The target is a DUF2268 domain-containing protein from Alkalicoccobacillus.

Target sequence: MERCQEVTFGLSVVRTDKWLNWYLQDHSNFRQSKDSIQVQKRFFVEPLVKWFDEDFKDSLHSFLLEQGLFAPKESRLAELKKLAEQSIWQDVQECFVRIKARWNGPDVPIYILPVDPDIAEPTKKAGLSFPFAVILFIGTHLTKAEIEALFIHEYHHTVRLSHTNRTEDNITFLESMYMEGLAECAVLEMVGSSQLAHWTSLYKDTWKPKWVEKWIVPNLDLIGRSKHRKYLYGQHRLTIPPMLGYYFGYQLARTSCMLRPDRDIADWLAFTGDECEKWLKEVIKSMTAVE

Starting minibinder sequence: MITEEELKKYKASLNRFLAGEGSSADLWISASSFAAFLRDMAEDLEDMDDDDDDDEFDDYWREMKRRYRRYRRYLRQYRRR

Every structure here, like every gain, loss or tie, is computed rather than measured.

Q: Would mutating the binder's aspartate 26 to tyrosine and serine 32 to histidine make predicted binding better or worse?

A: Far worse, so the starting design remains the parent sequence, the best so far. Binder Asp26 has no steady contact, while Ser32 hydrogen-bonds to target Glu154 and the Gly127 backbone. The variant cannot be placed reliably, and neither mutation can be blamed alone.

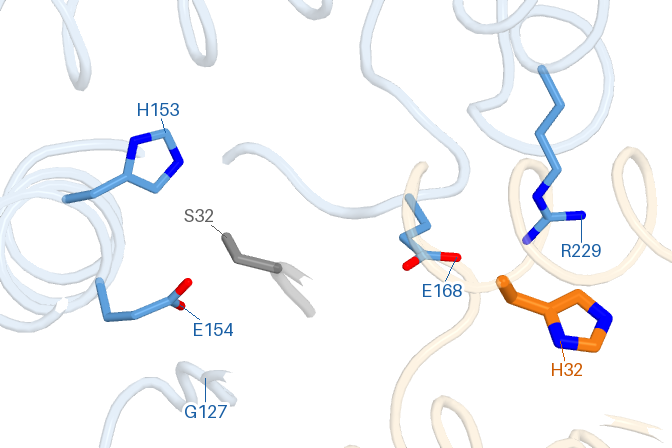
Serine 32 (gray) to histidine (orange), overlaid on the earlier pose, with target residues including Gly127, His153 and Glu154 in blue. The close-ups each come from a single predicted structure, whose polar contacts are dashed; the text follows the consensus of the predictions, so the two can differ.

Q: Are leucine 27 to tyrosine and glutamate 56 to tryptophan likely to hurt the interaction?

A: Yes, they are predicted to hurt it. Binder Leu27 only grazes target Glu168, but Glu56 forms a salt bridge with target Lys208 that neutral tryptophan cannot keep. That loss may contribute, though the new pose is uncertain.

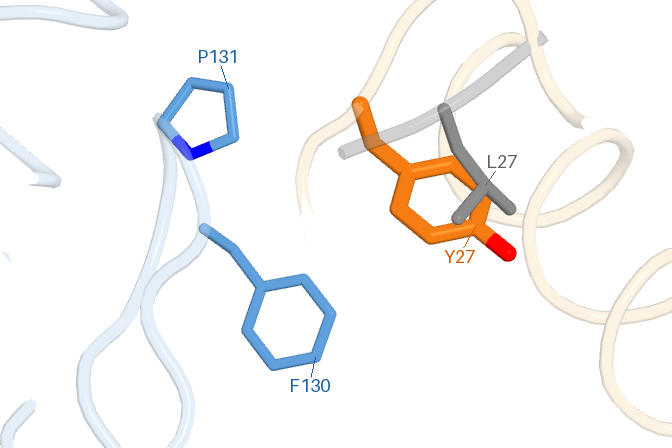
Leucine 27 to tyrosine, with target Phe130 and Pro131.

Q: How does predicted affinity change with arginine 39 to valine and aspartate 55 to leucine?

A: It falls. Binder Arg39 merely brushes target Phe63 and Gln67, as Asp55 does target Thr239. Such light contacts do not explain the drop, and no dependable pose emerges.

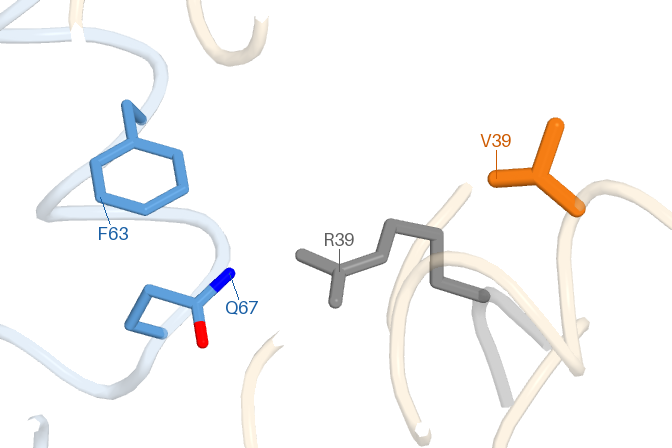
Arginine 39 to valine, overlaid on the earlier pose, with target Phe63 and Gln67.

Q: Do leucine 18 to isoleucine and arginine 39 to alanine strengthen binding?

A: No, modelled binding gets much weaker. Leu18, in the binder's first helix, nestles among target Phe52, Phe56, Ser59, Leu60 and Phe63, a largely hydrophobic patch. Isoleucine branches nearer the backbone, and alanine removes a charge, but without a trustworthy pose the cause stays open.

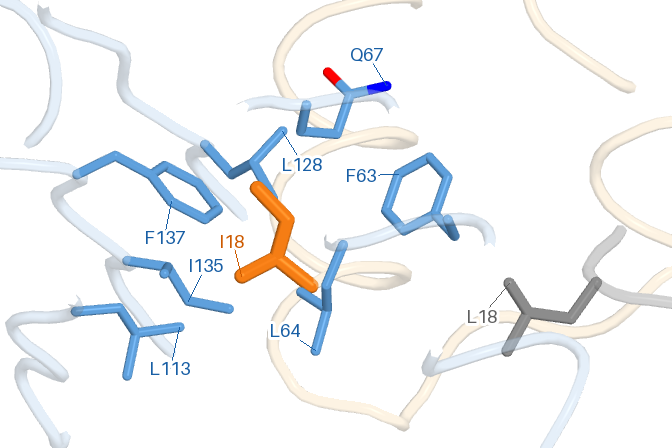
Leucine 18 to isoleucine, overlaid on the earlier pose, with target residues including Phe63, Leu64 and Leu128.

Q: Would a variant with aspartate 26 to tyrosine and tryptophan 61 to valine bind better or worse than the parent sequence?

A: Far worse, by prediction, with no clear placement. Trp61, in the binder's third helix, lies against target Gly234, Gln235, His236 and Pro242. Valine probably cannot cover that loop, although this step does not separate the mutations.

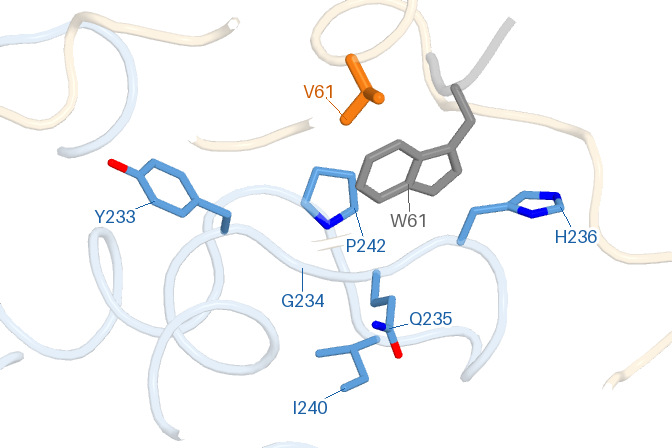
Tryptophan 61 to valine, overlaid on the earlier pose, with target residues including Gln235, His236 and Pro242.

Q: Should we expect harm from glutamate 4 to tyrosine and tyrosine 60 to phenylalanine?

A: Yes, computed binding suffers. Binder Glu4 has no lasting contact, and Tyr60 rests on target Pro242. Phenylalanine retains the ring, so the old contacts offer little explanation, and the new ones are uncertain.

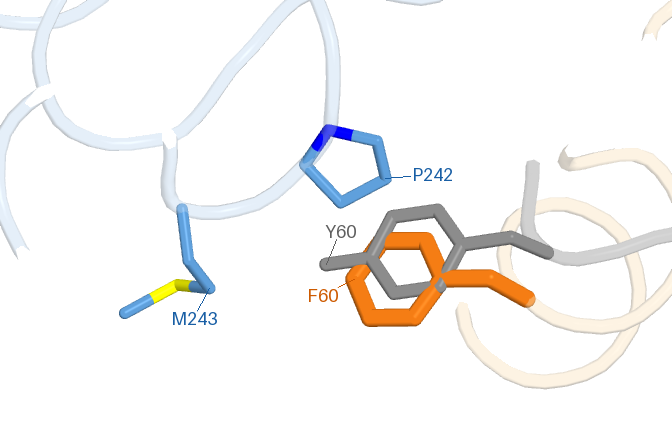
Tyrosine 60 to phenylalanine, with target Pro242 and Met243.

Q: What happens to predicted affinity with aspartate 40 to phenylalanine and arginine 70 to lysine?

A: It rises, and both mutations enter the parent sequence. In the binder's second helix, position 40 gives up its salt bridge to target Arg229 but still lies against Arg229 and Tyr233, which plausibly suit an aromatic ring. Binder position 70 trades a salt bridge with target Glu121 for a glancing touch on Asp118.

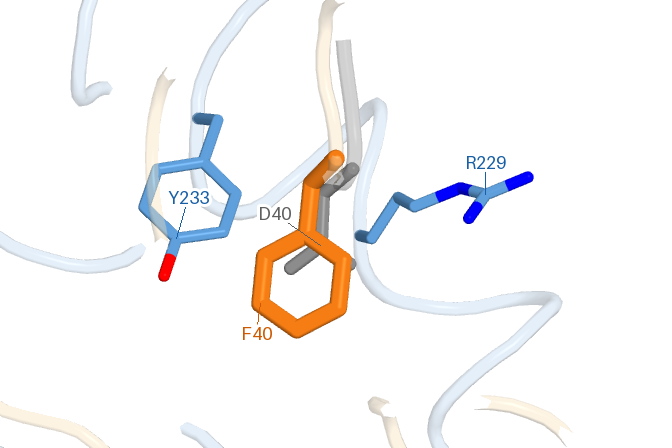
Aspartate 40 to phenylalanine, with target Arg229 and Tyr233.

Q: Do phenylalanine 37 to tryptophan and phenylalanine 57 to methionine tighten binding?

A: No, predicted binding weakens. Either ring at binder position 37 meets target Tyr233. Binder Met57 keeps target Tyr203 and Pro242 but loses Trp211 and Pro241, and neighbouring Glu56 loses its salt bridge. This patch of aromatics and prolines may prefer a flat ring.

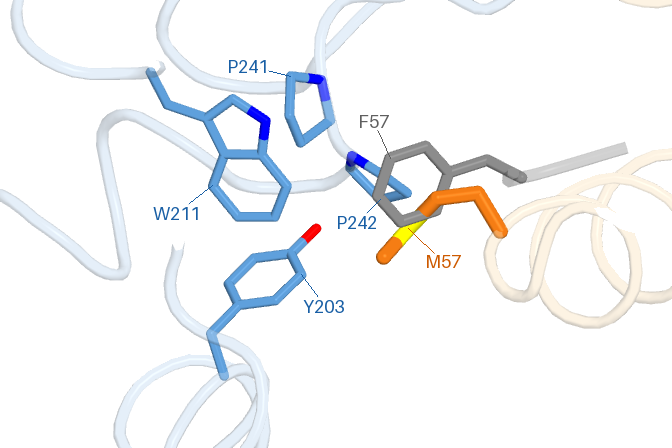
Phenylalanine 57 to methionine, with target Tyr203, Trp211, Pro241 and Pro242.

Q: Would threonine 3 to arginine and tyrosine 74 to aspartate leave binding better or worse?

A: Neither; the prediction is about the same, and the parent sequence stands. Binder position 3 makes no steady contact either way. Binder Tyr74 leans on target Ala71 and Asp116, whereas aspartate only skims Asp118 and Ile119. New packing between binder Leu75 and target Ile119 may compensate.

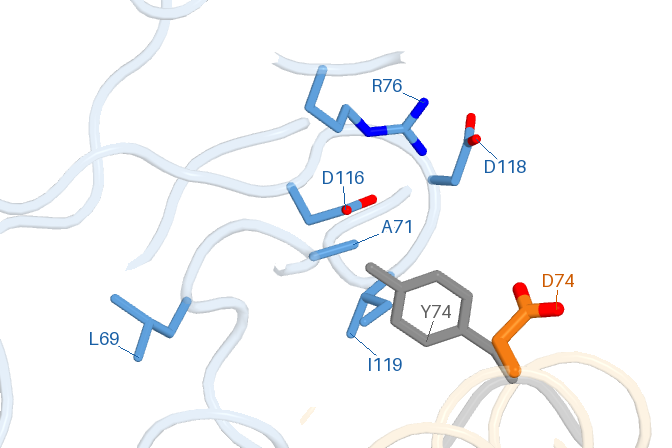
Tyrosine 74 to aspartate, with target residues including Ala71, Asp116, Asp118 and Ile119.

Q: Are leucine 7 to phenylalanine and leucine 18 to isoleucine likely to damage the interaction?

A: No, it is predicted to stay about level, and neither is kept. Binder position 7, without steady contact in this parent sequence, now reaches target Arg3, Trp51 and Phe132. Binder Ile18 holds its patch except for target Phe56. Gain and loss may cancel; isoleucine is at least tolerated in this pairing.

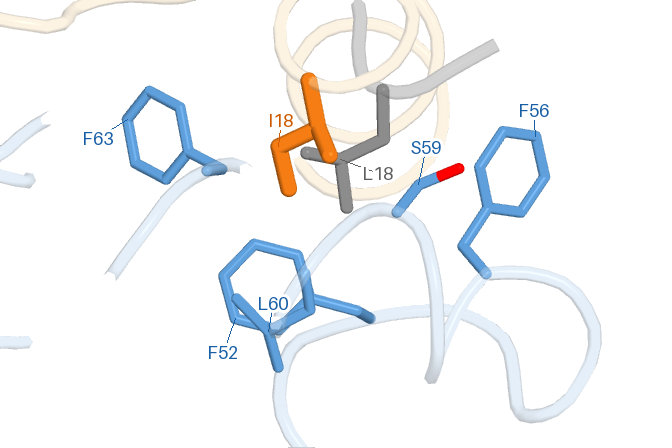
Leucine 18 to isoleucine, with target Phe52, Phe56, Ser59, Leu60 and Phe63.

Q: How does predicted affinity respond to aspartate 52 to asparagine and tryptophan 61 to threonine?

A: It falls sharply, leaving no convincing pose. Binder Asp52 scarcely meets target His236, while Trp61 spreads across that loop. Both variants that shrink Trp61 fare badly, suggesting its broad ring matters, though each carries another mutation.

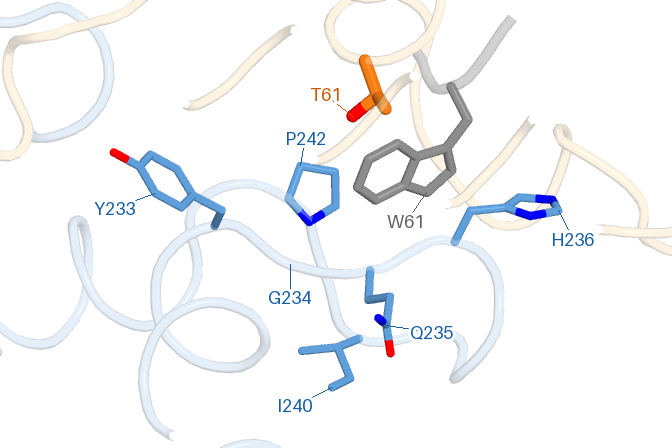
Tryptophan 61 to threonine, overlaid on the earlier pose, with target residues including Gln235, His236 and Pro242.

Q: Do leucine 7 to arginine and serine 23 to proline strengthen binding?

A: Yes, modelled binding strengthens, and both are carried forward. Binder Arg7 hydrogen-bonds to the backbone of target Lys50 and lies along Trp51. Where binder Ser23 grazes target Ser226, proline meets target Glu168, which binder Trp28 and Ile29 now also engage. Proline may stiffen this loop helpfully, though binder Leu18 and Ile29 lose target Phe63.

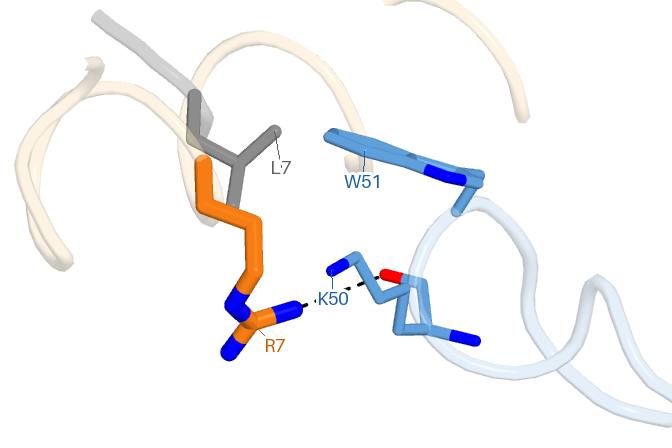
Leucine 7 to arginine, with target Lys50 and Trp51.

Q: Would reverting proline 23 to serine and lysine 70 to arginine give better or worse binding?

A: About the same is predicted, so the parent sequence stays. Binder position 23 exchanges target Glu168 for a faint touch on Asp169. Binder Lys70 by now meets target Asp118 and forms a salt bridge with Glu121, which arginine hardly reaches. The tie hints that binder Phe40 and Arg7 drive the earlier gains, unless the reversions offset each other.

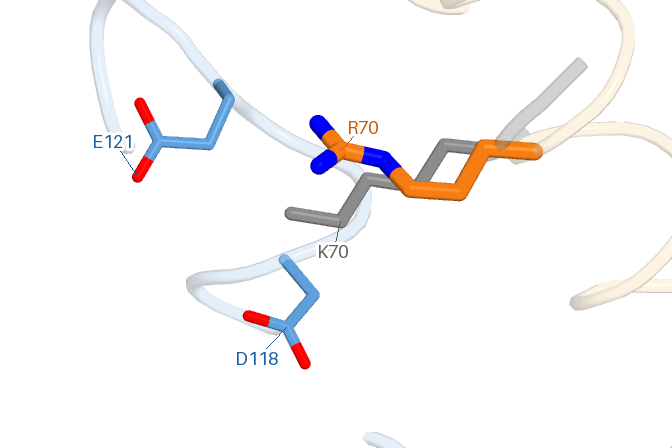
Lysine 70 to arginine, with target Asp118 and Glu121.

Q: Might tryptophan 28 to valine and serine 32 to histidine hurt the interaction?

A: No, they are predicted to help, and both are kept. The pose shifts. Binder position 28 gives up broad packing, including target Pro131, Ile171 and Met179, to sit against Ser129 and Phe130. Binder Val28 and Ser30 form backbone hydrogen bonds with Ser129 and Gly127, respectively, on a target strand.

Binder His32 replaces serine's hydrogen bonds with one from its backbone to target Thr123, and settles among Lys125, Leu150, His153 and Trp199. This histidine also features in the unsuccessful first step, so its effect probably depends on the surrounding sequence.

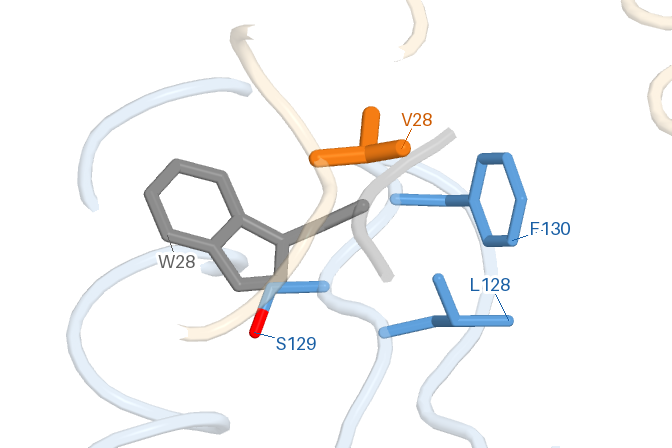
Tryptophan 28 to valine, with the old binder overlaid on the new pose, beside target Leu128, Ser129 and Phe130.

Q: What does methionine 48 to leucine do to predicted affinity?

A: It falls steeply. Both side chains touch target His236, so that contact does not explain it. Elsewhere, the binder's first helix gains contacts while others vanish, including the hydrogen bond from binder Ser33 to target Gly127. Methionine's flexible, unbranched chain may allow a better overall fit.

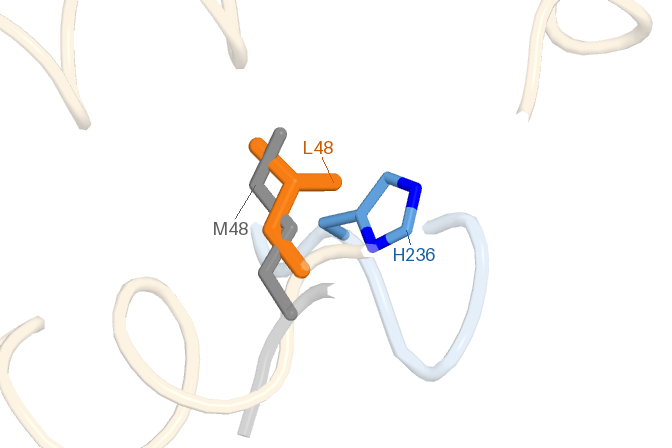
Methionine 48 to leucine, with target His236.

Q: Does aspartate 26 to tyrosine, on its own, strengthen binding?

A: Yes, predicted binding strengthens, and the mutation is kept. Binder Asp26 now touches target Arg225 and Ser226 and forms a salt bridge with Arg229, but sits near negatively charged Glu168. Tyrosine instead rests against target Pro131 and Thr167, probably relieving repulsion, and binder Lys11 regains target Trp51 and Phe52. A mutation present in two poor variants thus helps in this background.

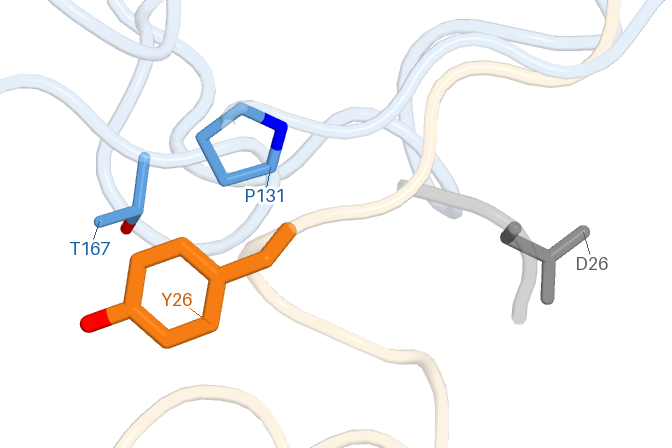
Aspartate 26 to tyrosine, with the old binder overlaid on the new pose, beside target Pro131 and Thr167.

The best design carries Arg7, Pro23, Tyr26, Val28, His32, Phe40 and Lys70. It has a confidently modelled interface and is predicted to bind far better than the start.

Final sequence: MITEEERKKYKASLNRFLAGEGPSAYLVISAHSFAAFLRFMAEDLEDMDDDDDDDEFDDYWREMKRRYRKYRRYLRQYRRR

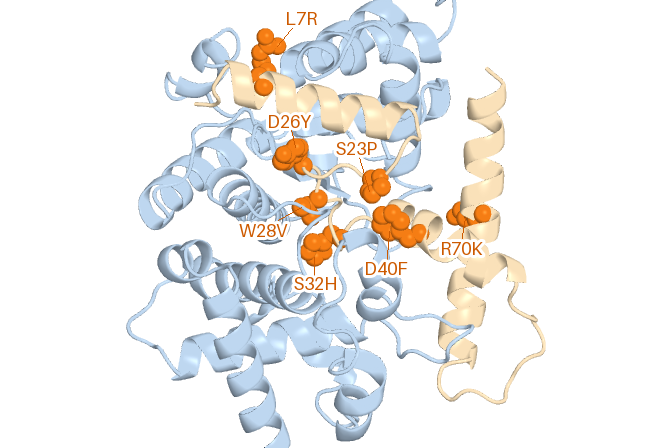
The final complex, with the target pale blue, the binder pale orange and side chains changed from the start as orange spheres.

The predictions favor a binder that covers the target's Phe52, Phe56 and Phe63 patch with hydrophobic side chains at positions 14, 17 and 18. They also favor a loop that pairs its backbone with target Gly127 and Ser129, with compact Val28 and His32 together and, in that setting, tyrosine rather than an acid at 26. Binder Phe40 appears to suit target Arg229 and Tyr233. Binder Arg7 may help too, although its contacts do not persist in the final model.

Along the target loop from Gly234 to Pro242, the predictions favor keeping the binder's flexible Met48 and aromatic Phe57 and Trp61, with acidic Glu56 nearby facing target Lys208. They argue directly against leucine at 48 and, less certainly because those mutations come in pairs, against losing the rings at 57 and 61 or the charge at 56.